Substitutions in a nanobody against a bacterial YCII-related domain-containing protein

The target is a bacterial YCII-related domain-containing protein, with the sequence: MSDQTLFLAVFLGGKDNPRMKAWMALPEAERRAKEKEGIAAWHAWVERHKAQIVEMGGPLGKTKSISERGIVDTTNLLTGFTVLRAESAEAAAKLFENHPHFALFPGESVEVMPVLAIPGA

The starting nanobody, numbered sequentially rather than by an antibody scheme, is: QVQLVESGGGSVQAGGSLRLSCAASGNVRNIFATGWFRQAPGKEREGVAALQTRGGGTYYADSVKGRFTVSLDNAKNTVYLQMNSLKPEDTALYYCAAVYVWFGVKPLLSDSYYYWGQGTQVTVSA

Here is the predicted structure of the unmutated complex.
């Protein structure tokens, strides 16, 4: 249990993708019904995997980029995150198969990556 | 699963104050937002105030701004609604609700919330 690796999962999406455009074009009542369905499915996902979820995360807002050139506004595809434990990258990825983010909501994908151990310290 | 239990309702004269409590138990660390809703007889349930646990944020219906304050006690897993300067039109059954997720959530929209308490009655006499 405590042997499992920590993974960052990021929910990717874009405001300009065709799925988001179709979603925003729905009549309000129809969109609300689909949101209720998507929220319920996401709750079911959380309940199924609550033992693996370390940090539920949250939505991500507008992005600042900081470099030698200073601070500027930028964009990326990150819309939210979750932190979890799993026995492997394959196991972590399988948790997100058919995830509501892209299966019911107009998200694009989920990317999952391990927090690596620092060698030999 | 989260269980929500409201308390602190009662009767008060106009101009008075009450503090409602929403005690959460179960899988409470997954709560993204907690909202307060109210329903008067013959009316639709309406959002009153909400608090976003992660990322911070409080939200208020125009009808209660400046009079109501929502807050969180993490140690007790309890969200409070402080209601000041109460008016007869605040009379309603008050519910707390919680949601784990953020996509499609509008803080004062009841359809955005998944777990619900049983409600506590607030009665404000003229």
């Amino acid at each position: 249990m405590s042997d499992q690796t920590l993974f960052l999962a990021v929910f990717l999406g874009g405001k300009d993708n065709p799925r988001m455009k179709a979603w925003m074009a729905l009549p309000e009542a129809e969109r609300r019904a689909k949101e209720k369905e998507g929220i319920a499915a996401w709750h079911a996902w959380v309940e199924r995997h609550k033992a693996q979820i370390v940090e539920m995360g949250g939505p991500l807002g507008k992005t600042k980029s900081i470099s030698e050139r200073g601070i500027v506004d930028t964009t990326n595809l990150l819309t939210g995150f979750t932190v979890l434990r799993a026995e492997s990258a394959e196991a972590a990825a399988k948790l997100f198969e058919n995830h509501p983010h892209f299966a019911l909501f107009p998200g694009e994908s989920v990317e999952v990556m391990p927090v690596l151990a620092i060698p030999g310290a | 699963q989260v269980q929500l239990v409201e308390s602190g309702g009662g009767s008060v004269q106009a101009g008075g104050s009450l503090r409602l409590s929403c005690a959460a138990s179960g899988n409470v660390r997954n709560i993204f937002a907690t909202g307060w809703f109210r329903q008067a007889p013959g009316k639709e349930r309406e959002g009153v105030a909400a608090l976003q646990t992660r990322g911070g944020g409080t939200y208020y219906a125009d009808s209660v701004k400046g009079r109501f304050t929502v807050s969180l006690d993490n140690a007790k897993n309890t969200v409070y609604l402080q209601m000041n300067s109460l008016k007869p039109e605040d009379t309603a059954l008050y519910y707390c609700a919680a949601v784990y997720v953020w996509f499609g959530v509008k803080p004062l929209l009841s359809d955005s919330y998944y777990y619900w308490g049983q409600g506590t009655q607030v009665t404000v006499s003229a």

All structures and effects on binding described here are computed predictions, not measurements.

The first design makes the binder substitutions Phe32Tyr, Phe103Leu and Asp111Tyr, and the model expects diminished binding. Tyr32 in CDR1 still rests on target Pro59. In CDR3, Leu103 trades target Met20 and Pro106 for Trp42, and Tyr111 reaches target Arg32 and hydrogen-bonds to Glu35, while binder Leu109 loses its contact with that arginine. The loss cannot be assigned to one substitution, and the starting sequence remains the current lead.

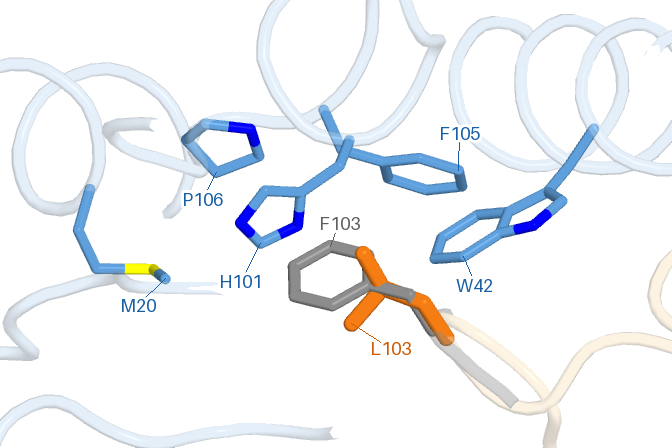
Phe103Leu is shown with the old side chain gray, the new one orange, and target residues including Met20, Trp42 and Phe105 blue. In every panel, a dashed line is a polar contact in that particular model; some don't hold up in repeat predictions, and the text doesn't count them.

The variant with Arg54Asn, Tyr100Phe and Leu109Asp loses a great deal of predicted strength against the current lead and is dropped. Arg54 in CDR2 forms a salt bridge with target Glu55 and a hydrogen bond to the Gly57 backbone, whereas the shorter, neutral asparagine makes no lasting contact. Phe100 lacks the hydroxyl that bonded to target Glu47. These losses appear to outweigh new salt bridges from binder Asp109 to target Arg32 and from binder Lys106 to target Glu35.

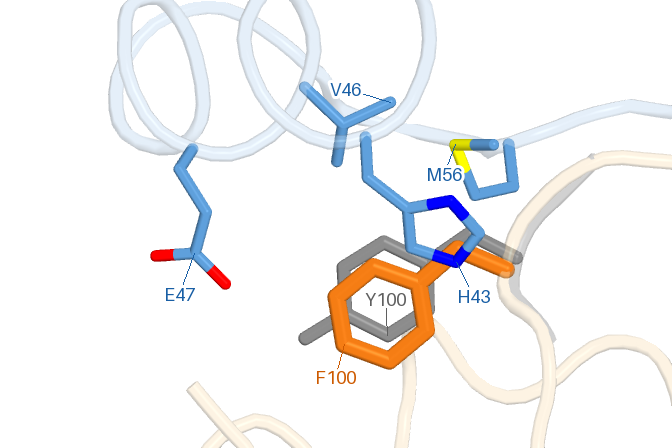
Tyr100Phe is shown with target His43, Val46, Glu47 and Met56.

Asn30Phe, Phe103Leu and Lys106Arg together are predicted to make binding stronger. Asn30 in CDR1 touches only target Met56, but the phenyl ring also covers Val46, Lys50 and Ile53, a largely nonpolar patch. Arg106 forms salt bridges with target Glu28 and Glu35, despite the like charges of Arg31 and Arg32 nearby, and Leu103 lies against target Trp42 and Phe105. Binder Gly104 gains a backbone hydrogen bond to target Arg32, and binder Val105 meets target Ile39. Added burial and charge pairing are plausible causes, though neither is isolated. This design becomes the current lead.

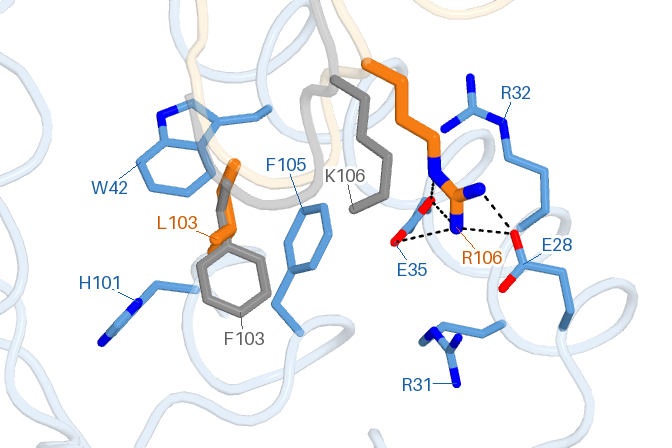
Phe103Leu and Lys106Arg are shown with target Glu28, Arg32, Glu35, Trp42 and Phe105.

With Val101Phe, Leu103Val and Asp111Glu, modelled binding drops, and the current lead stays. Phe101 keeps target Trp42 but loses Ile39, and neighbouring binder Trp102 comes off Trp42, suggesting that a ring at 101 disturbs the seating of the loop. Val103 keeps the partners of leucine, while Glu111 pairs with target Arg32 but no longer with Lys36.

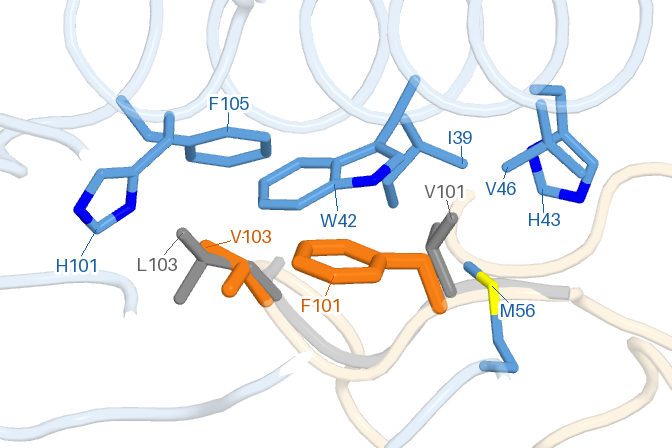
Val101Phe and Leu103Val are shown with target Ile39, Trp42, His43 and Phe105.

Judged against the current lead, Trp102Phe confers essentially no change in predicted binding and is not adopted. The smaller ring still sits on target Phe11 and the Gly57 to Pro59 loop, exchanging Trp42 for Met56 and Gly80. Binder Leu103 shifts onto target Phe11, Pro59 and Thr79, which may make up for the lost bulk.

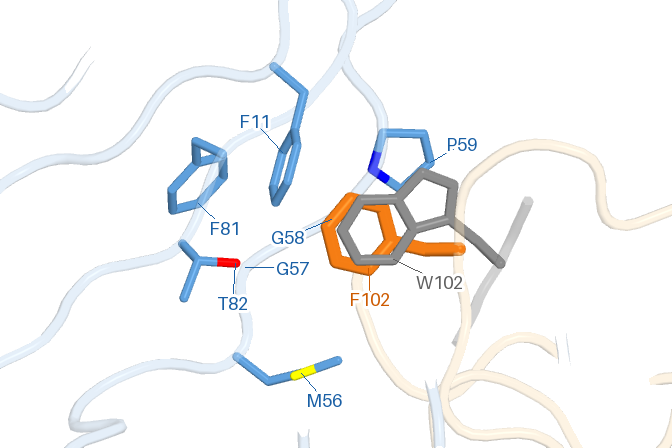
Trp102Phe is shown with target Phe11 and Met56 to Pro59.

Given Val99Thr, Val101Ile and Trp102Leu, the model expects roughly unaltered binding, so the current lead stands. Thr99 only grazes target His43, and Ile101 retains target Ile39 and Trp42. Leu102 gives up target Phe11 and Pro59, but binder Leu103 takes over both, again suggesting that these neighbours can share the nonpolar surface.

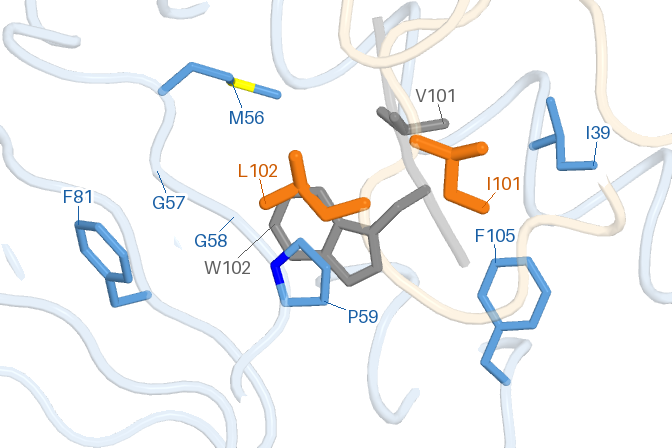
Trp102Leu and Val101Ile are shown with target Ile39 and Met56 to Pro59.

The variant with Tyr100Ile, Val101Thr and Ser112Asn loses predicted strength and is set aside. Ile100 keeps the backbone hydrogen bond to target His43 but no longer reaches Glu47. Thr101 puts a hydroxyl in a nonpolar setting and leaves target Ile39, while Asn112 touches Ile39 in place of a hydrogen bond to target Arg32. Poorer packing along this target helix may be responsible, although the binder's Gly104 and Asp111 also lose their bonds to Arg32.

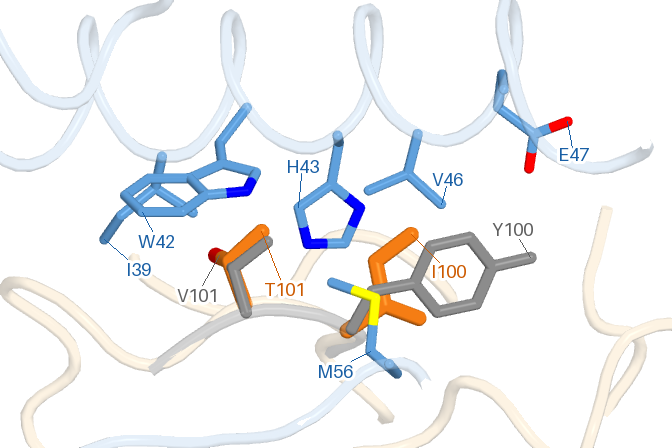
Tyr100Ile and Val101Thr are shown with target Ile39, Trp42, His43 and Glu47.

Phe30Tyr, Phe32Asn and Tyr114Phe are predicted to make binding weaker and are not kept. Tyr30 preserves the ring's contacts and adds a hydrogen bond to the target Lys50 backbone, and Phe114 lies on target Ala40 and His43. Asn32, however, scarcely reaches target Pro59. Aromatic rings pack well against proline, so removing this one is the likeliest cost.

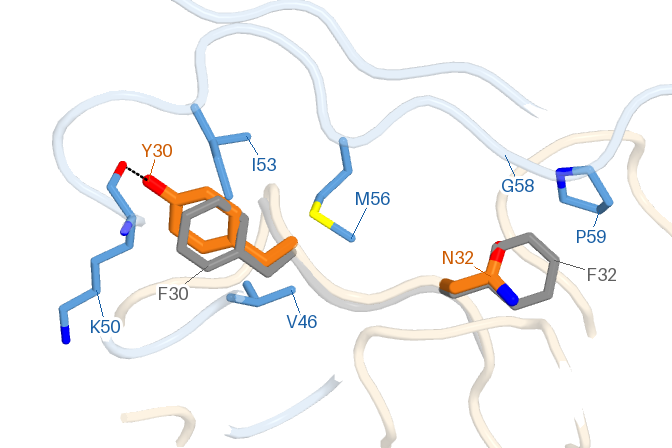
Phe30Tyr and Phe32Asn are shown with target Val46, Lys50, Ile53 and Pro59.

With Phe30Leu, Arg54Ser and Trp102Leu, modelled binding drops sharply, and the current lead is retained. Leu30 falls short of target Met56. Ser54 still bonds to the target Gly57 backbone but no longer lies against Met56 or Gly57, and Leu102 loses target Phe11, Gly57 and Pro59. Binder Tyr100 also loses its backbone bond to target His43. Since Leu102 was tolerated earlier, the penalty probably arises at 30 or 54, or from shrinking several side chains around the same target loop.

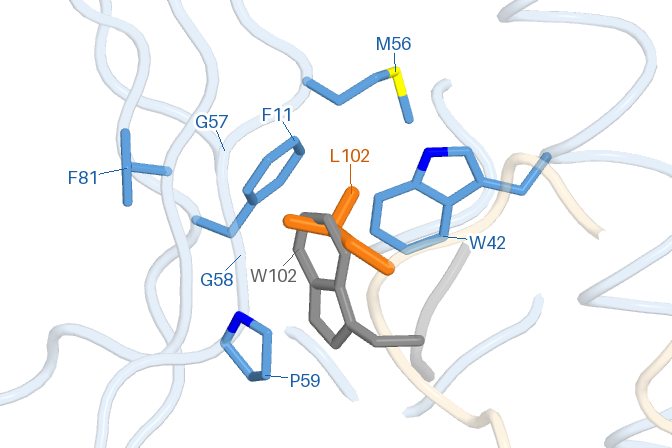
Trp102Leu is shown with target Phe11, Trp42 and Met56 to Pro59.

Judged against the current lead, Leu103Tyr confers about the same predicted binding and is not adopted. The ring adds target His101 and Pro106 to the existing Trp42 and Phe105 contacts. That gain may be offset elsewhere, as binder Gly104 and Ser112 lose hydrogen bonds to target Arg32 and binder Val105 leaves target Ile39.

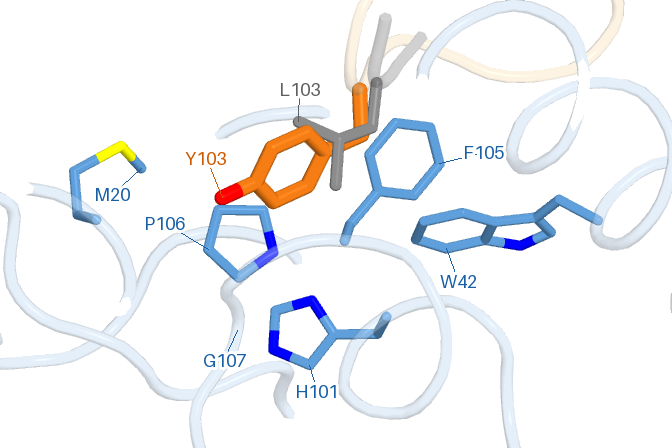
Leu103Tyr is shown with target Trp42, His101, Phe105 and Pro106.

Given Tyr100Arg, Asp111Leu and Tyr115Phe, the model expects greatly diminished binding, and the design is discarded. Arg100 forms a salt bridge with target Glu47 but loses the ring's packing on Val46 and Glu47. Leu111 cannot pair with target Arg32 or Lys36, and Phe115 cannot hydrogen-bond to target Glu47. Binder Trp102 and Leu103 also leave target Trp42, so the new charge pair seems too little to offset a broadly loosened CDR3.

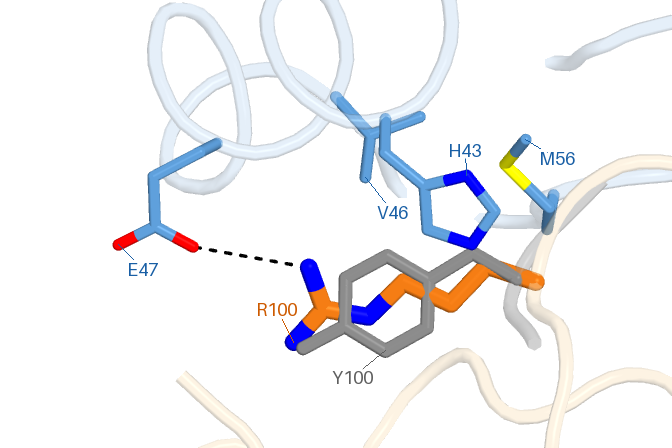
Tyr100Arg is shown with target His43, Val46, Glu47 and Met56.

The variant with Phe30Asn, Tyr100Leu and Val101Ile loses computed strength against the current lead, which is kept. Asn30 bonds to the target Met56 backbone but uncovers Val46, Lys50 and Ile53, and Leu100 holds only target His43. Ile101 keeps the contacts of valine and was tolerated before, which points to the missing rings at 30 and 100.

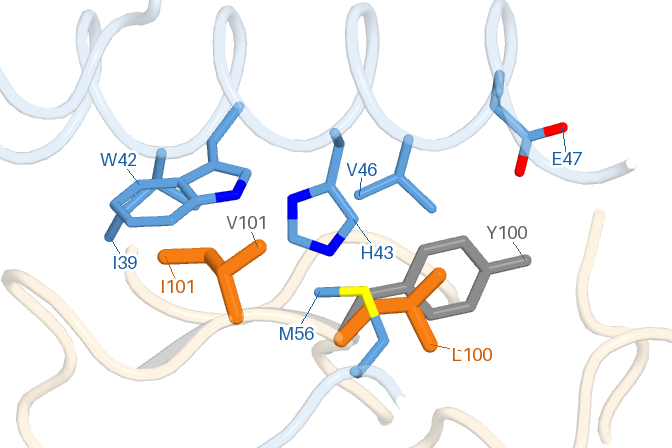
Val101Ile and Tyr100Leu are shown with target Ile39, Trp42, His43 and Val46.

Tyr115Asn is predicted to make binding little different and is not carried forward. Asparagine only brushes target His43 and loses the hydrogen bond to Glu47, while binder Tyr114 picks up target Ile39. Neither the ring nor the hydroxyl at 115 appears essential.

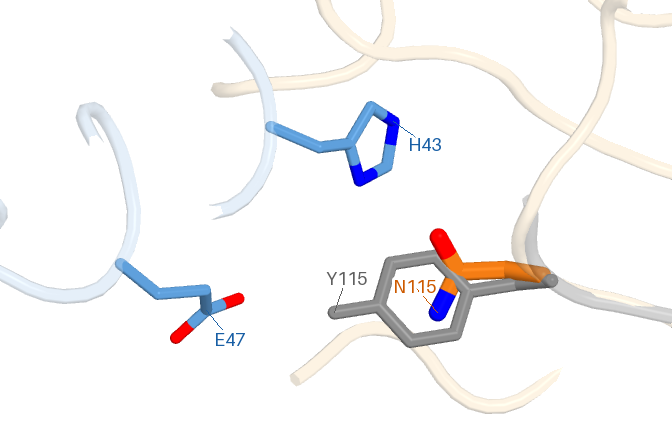
Tyr115Asn is shown with target His43 and Glu47.

With Leu103Ser alone, modelled binding rises, and this design becomes the current lead. Serine touches target Trp42 and Phe105 just as leucine does, and binder Val101 regains target His43. A small side chain may let the loop settle more closely, but the contacts do not clearly explain the gain.

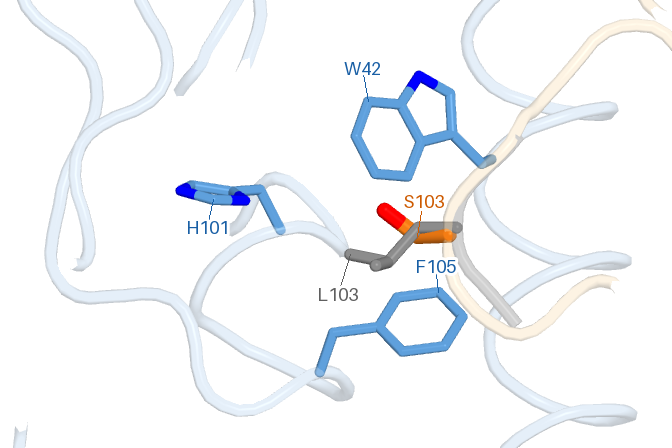
Leu103Ser is shown with target Trp42, His101 and Phe105.

Judged against the current lead, Val99Tyr, Ser103Met and Val105Phe confer much weaker predicted binding and are rejected. Tyr99 adds target Ile39 and Met103 keeps the partners of serine, but the binder's new Phe105 finds no stable contact where valine met Ile39. Binder Val101 and Trp102 lose target Ile39 and Gly57, respectively. All three side chains are larger, so crowding of the loop is a reasonable inference.

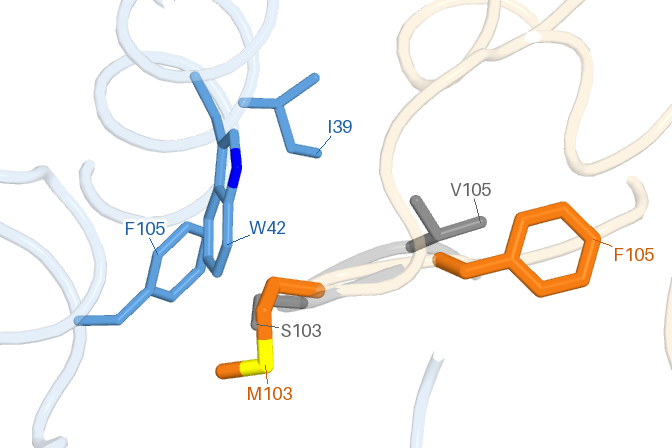
Ser103Met and Val105Phe are shown with target Ile39, Trp42 and Phe105.

Given Asp111Glu, the model expects nearly unaltered binding, and the current lead stays. Aspartate rests against target Lys36, whereas the longer glutamate forms a salt bridge with target Arg32. Either acid seems to suit this basic patch.

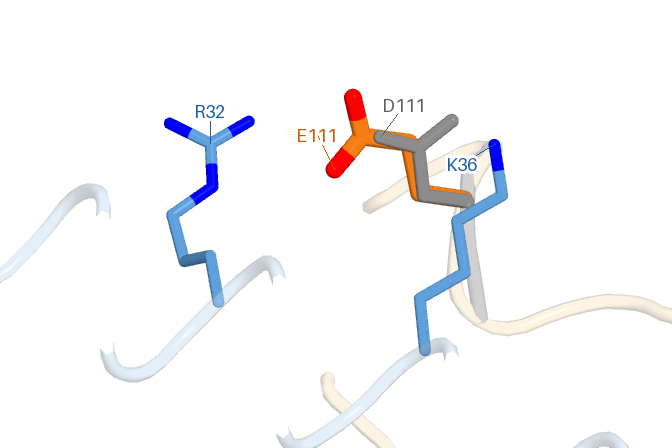
Asp111Glu is shown with target Arg32 and Lys36.

The Tyr100Phe variant keeps about the predicted strength of the current lead and does not replace it. Phenylalanine loses target Glu47 but retains the backbone bond to His43 and the packing on His43 and Val46. The hydroxyl thus appears dispensable, which suggests that the earlier large loss involving Tyr100Phe owes more to Arg54Asn or Leu109Asp.

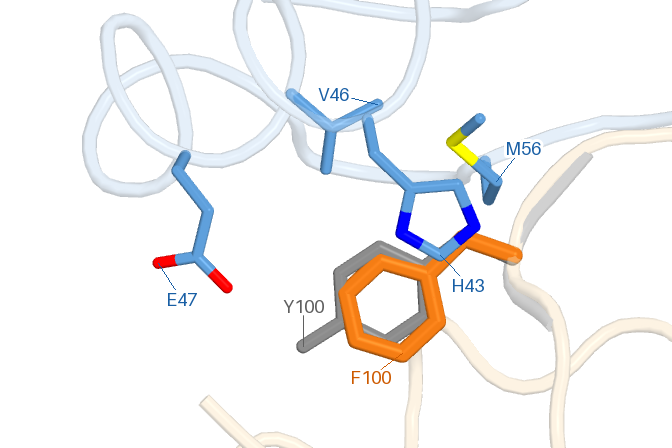
Tyr100Phe is shown with target His43, Val46, Glu47 and Met56.

The best design overall carries Asn30Phe, Phe103Ser and Lys106Arg and is predicted to bind far better than the start, with a confidently modelled interface. Its sequence is: QVQLVESGGGSVQAGGSLRLSCAASGNVRFIFATGWFRQAPGKEREGVAALQTRGGGTYYADSVKGRFTVSLDNAKNTVYLQMNSLKPEDTALYYCAAVYVWSGVRPLLSDSYYYWGQGTQVTVSA

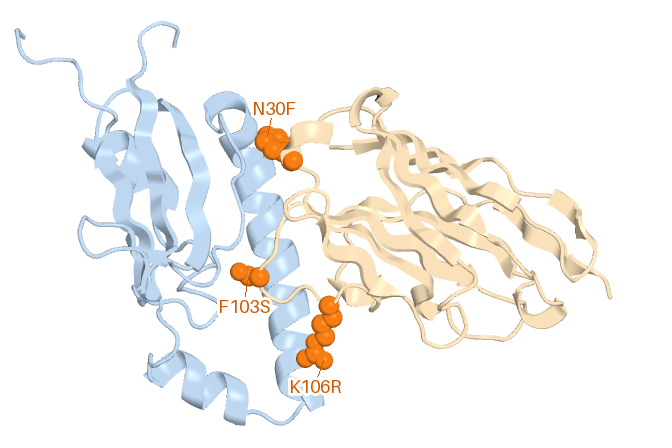
The final complex is shown with the target pale blue, the binder pale orange, and side chains that differ from the start as orange spheres.

Against this target, the predictions favor a binder that covers the helix face from Ile39 to Lys50 and the adjoining loop from Ile53 to Pro59. Aromatic side chains are preferred at binder position 30, over target Val46, Ile53 and Met56, at 32, on target Pro59, and at 100, where tyrosine or phenylalanine lies on target His43 and Val46. Binder position 101 suits valine or isoleucine, 102 accepts several sizeable nonpolar residues, and 103 does best with serine, the only gain traced to a single substitution. Arginine is favored at binder positions 54, by the target Gly57 backbone, and 106, by target Glu28 and Glu35, as is an acid at 111 facing target Arg32 and Lys36.

Mostly on the evidence of combined substitutions, the predictions argue against removing the binder's rings at 30, 32 or 100, shortening Arg54, neutralizing 111, or placing bulky rings at 99, 101 or 105. They also show that a new salt bridge or hydrogen bond does not reliably make up for lost packing.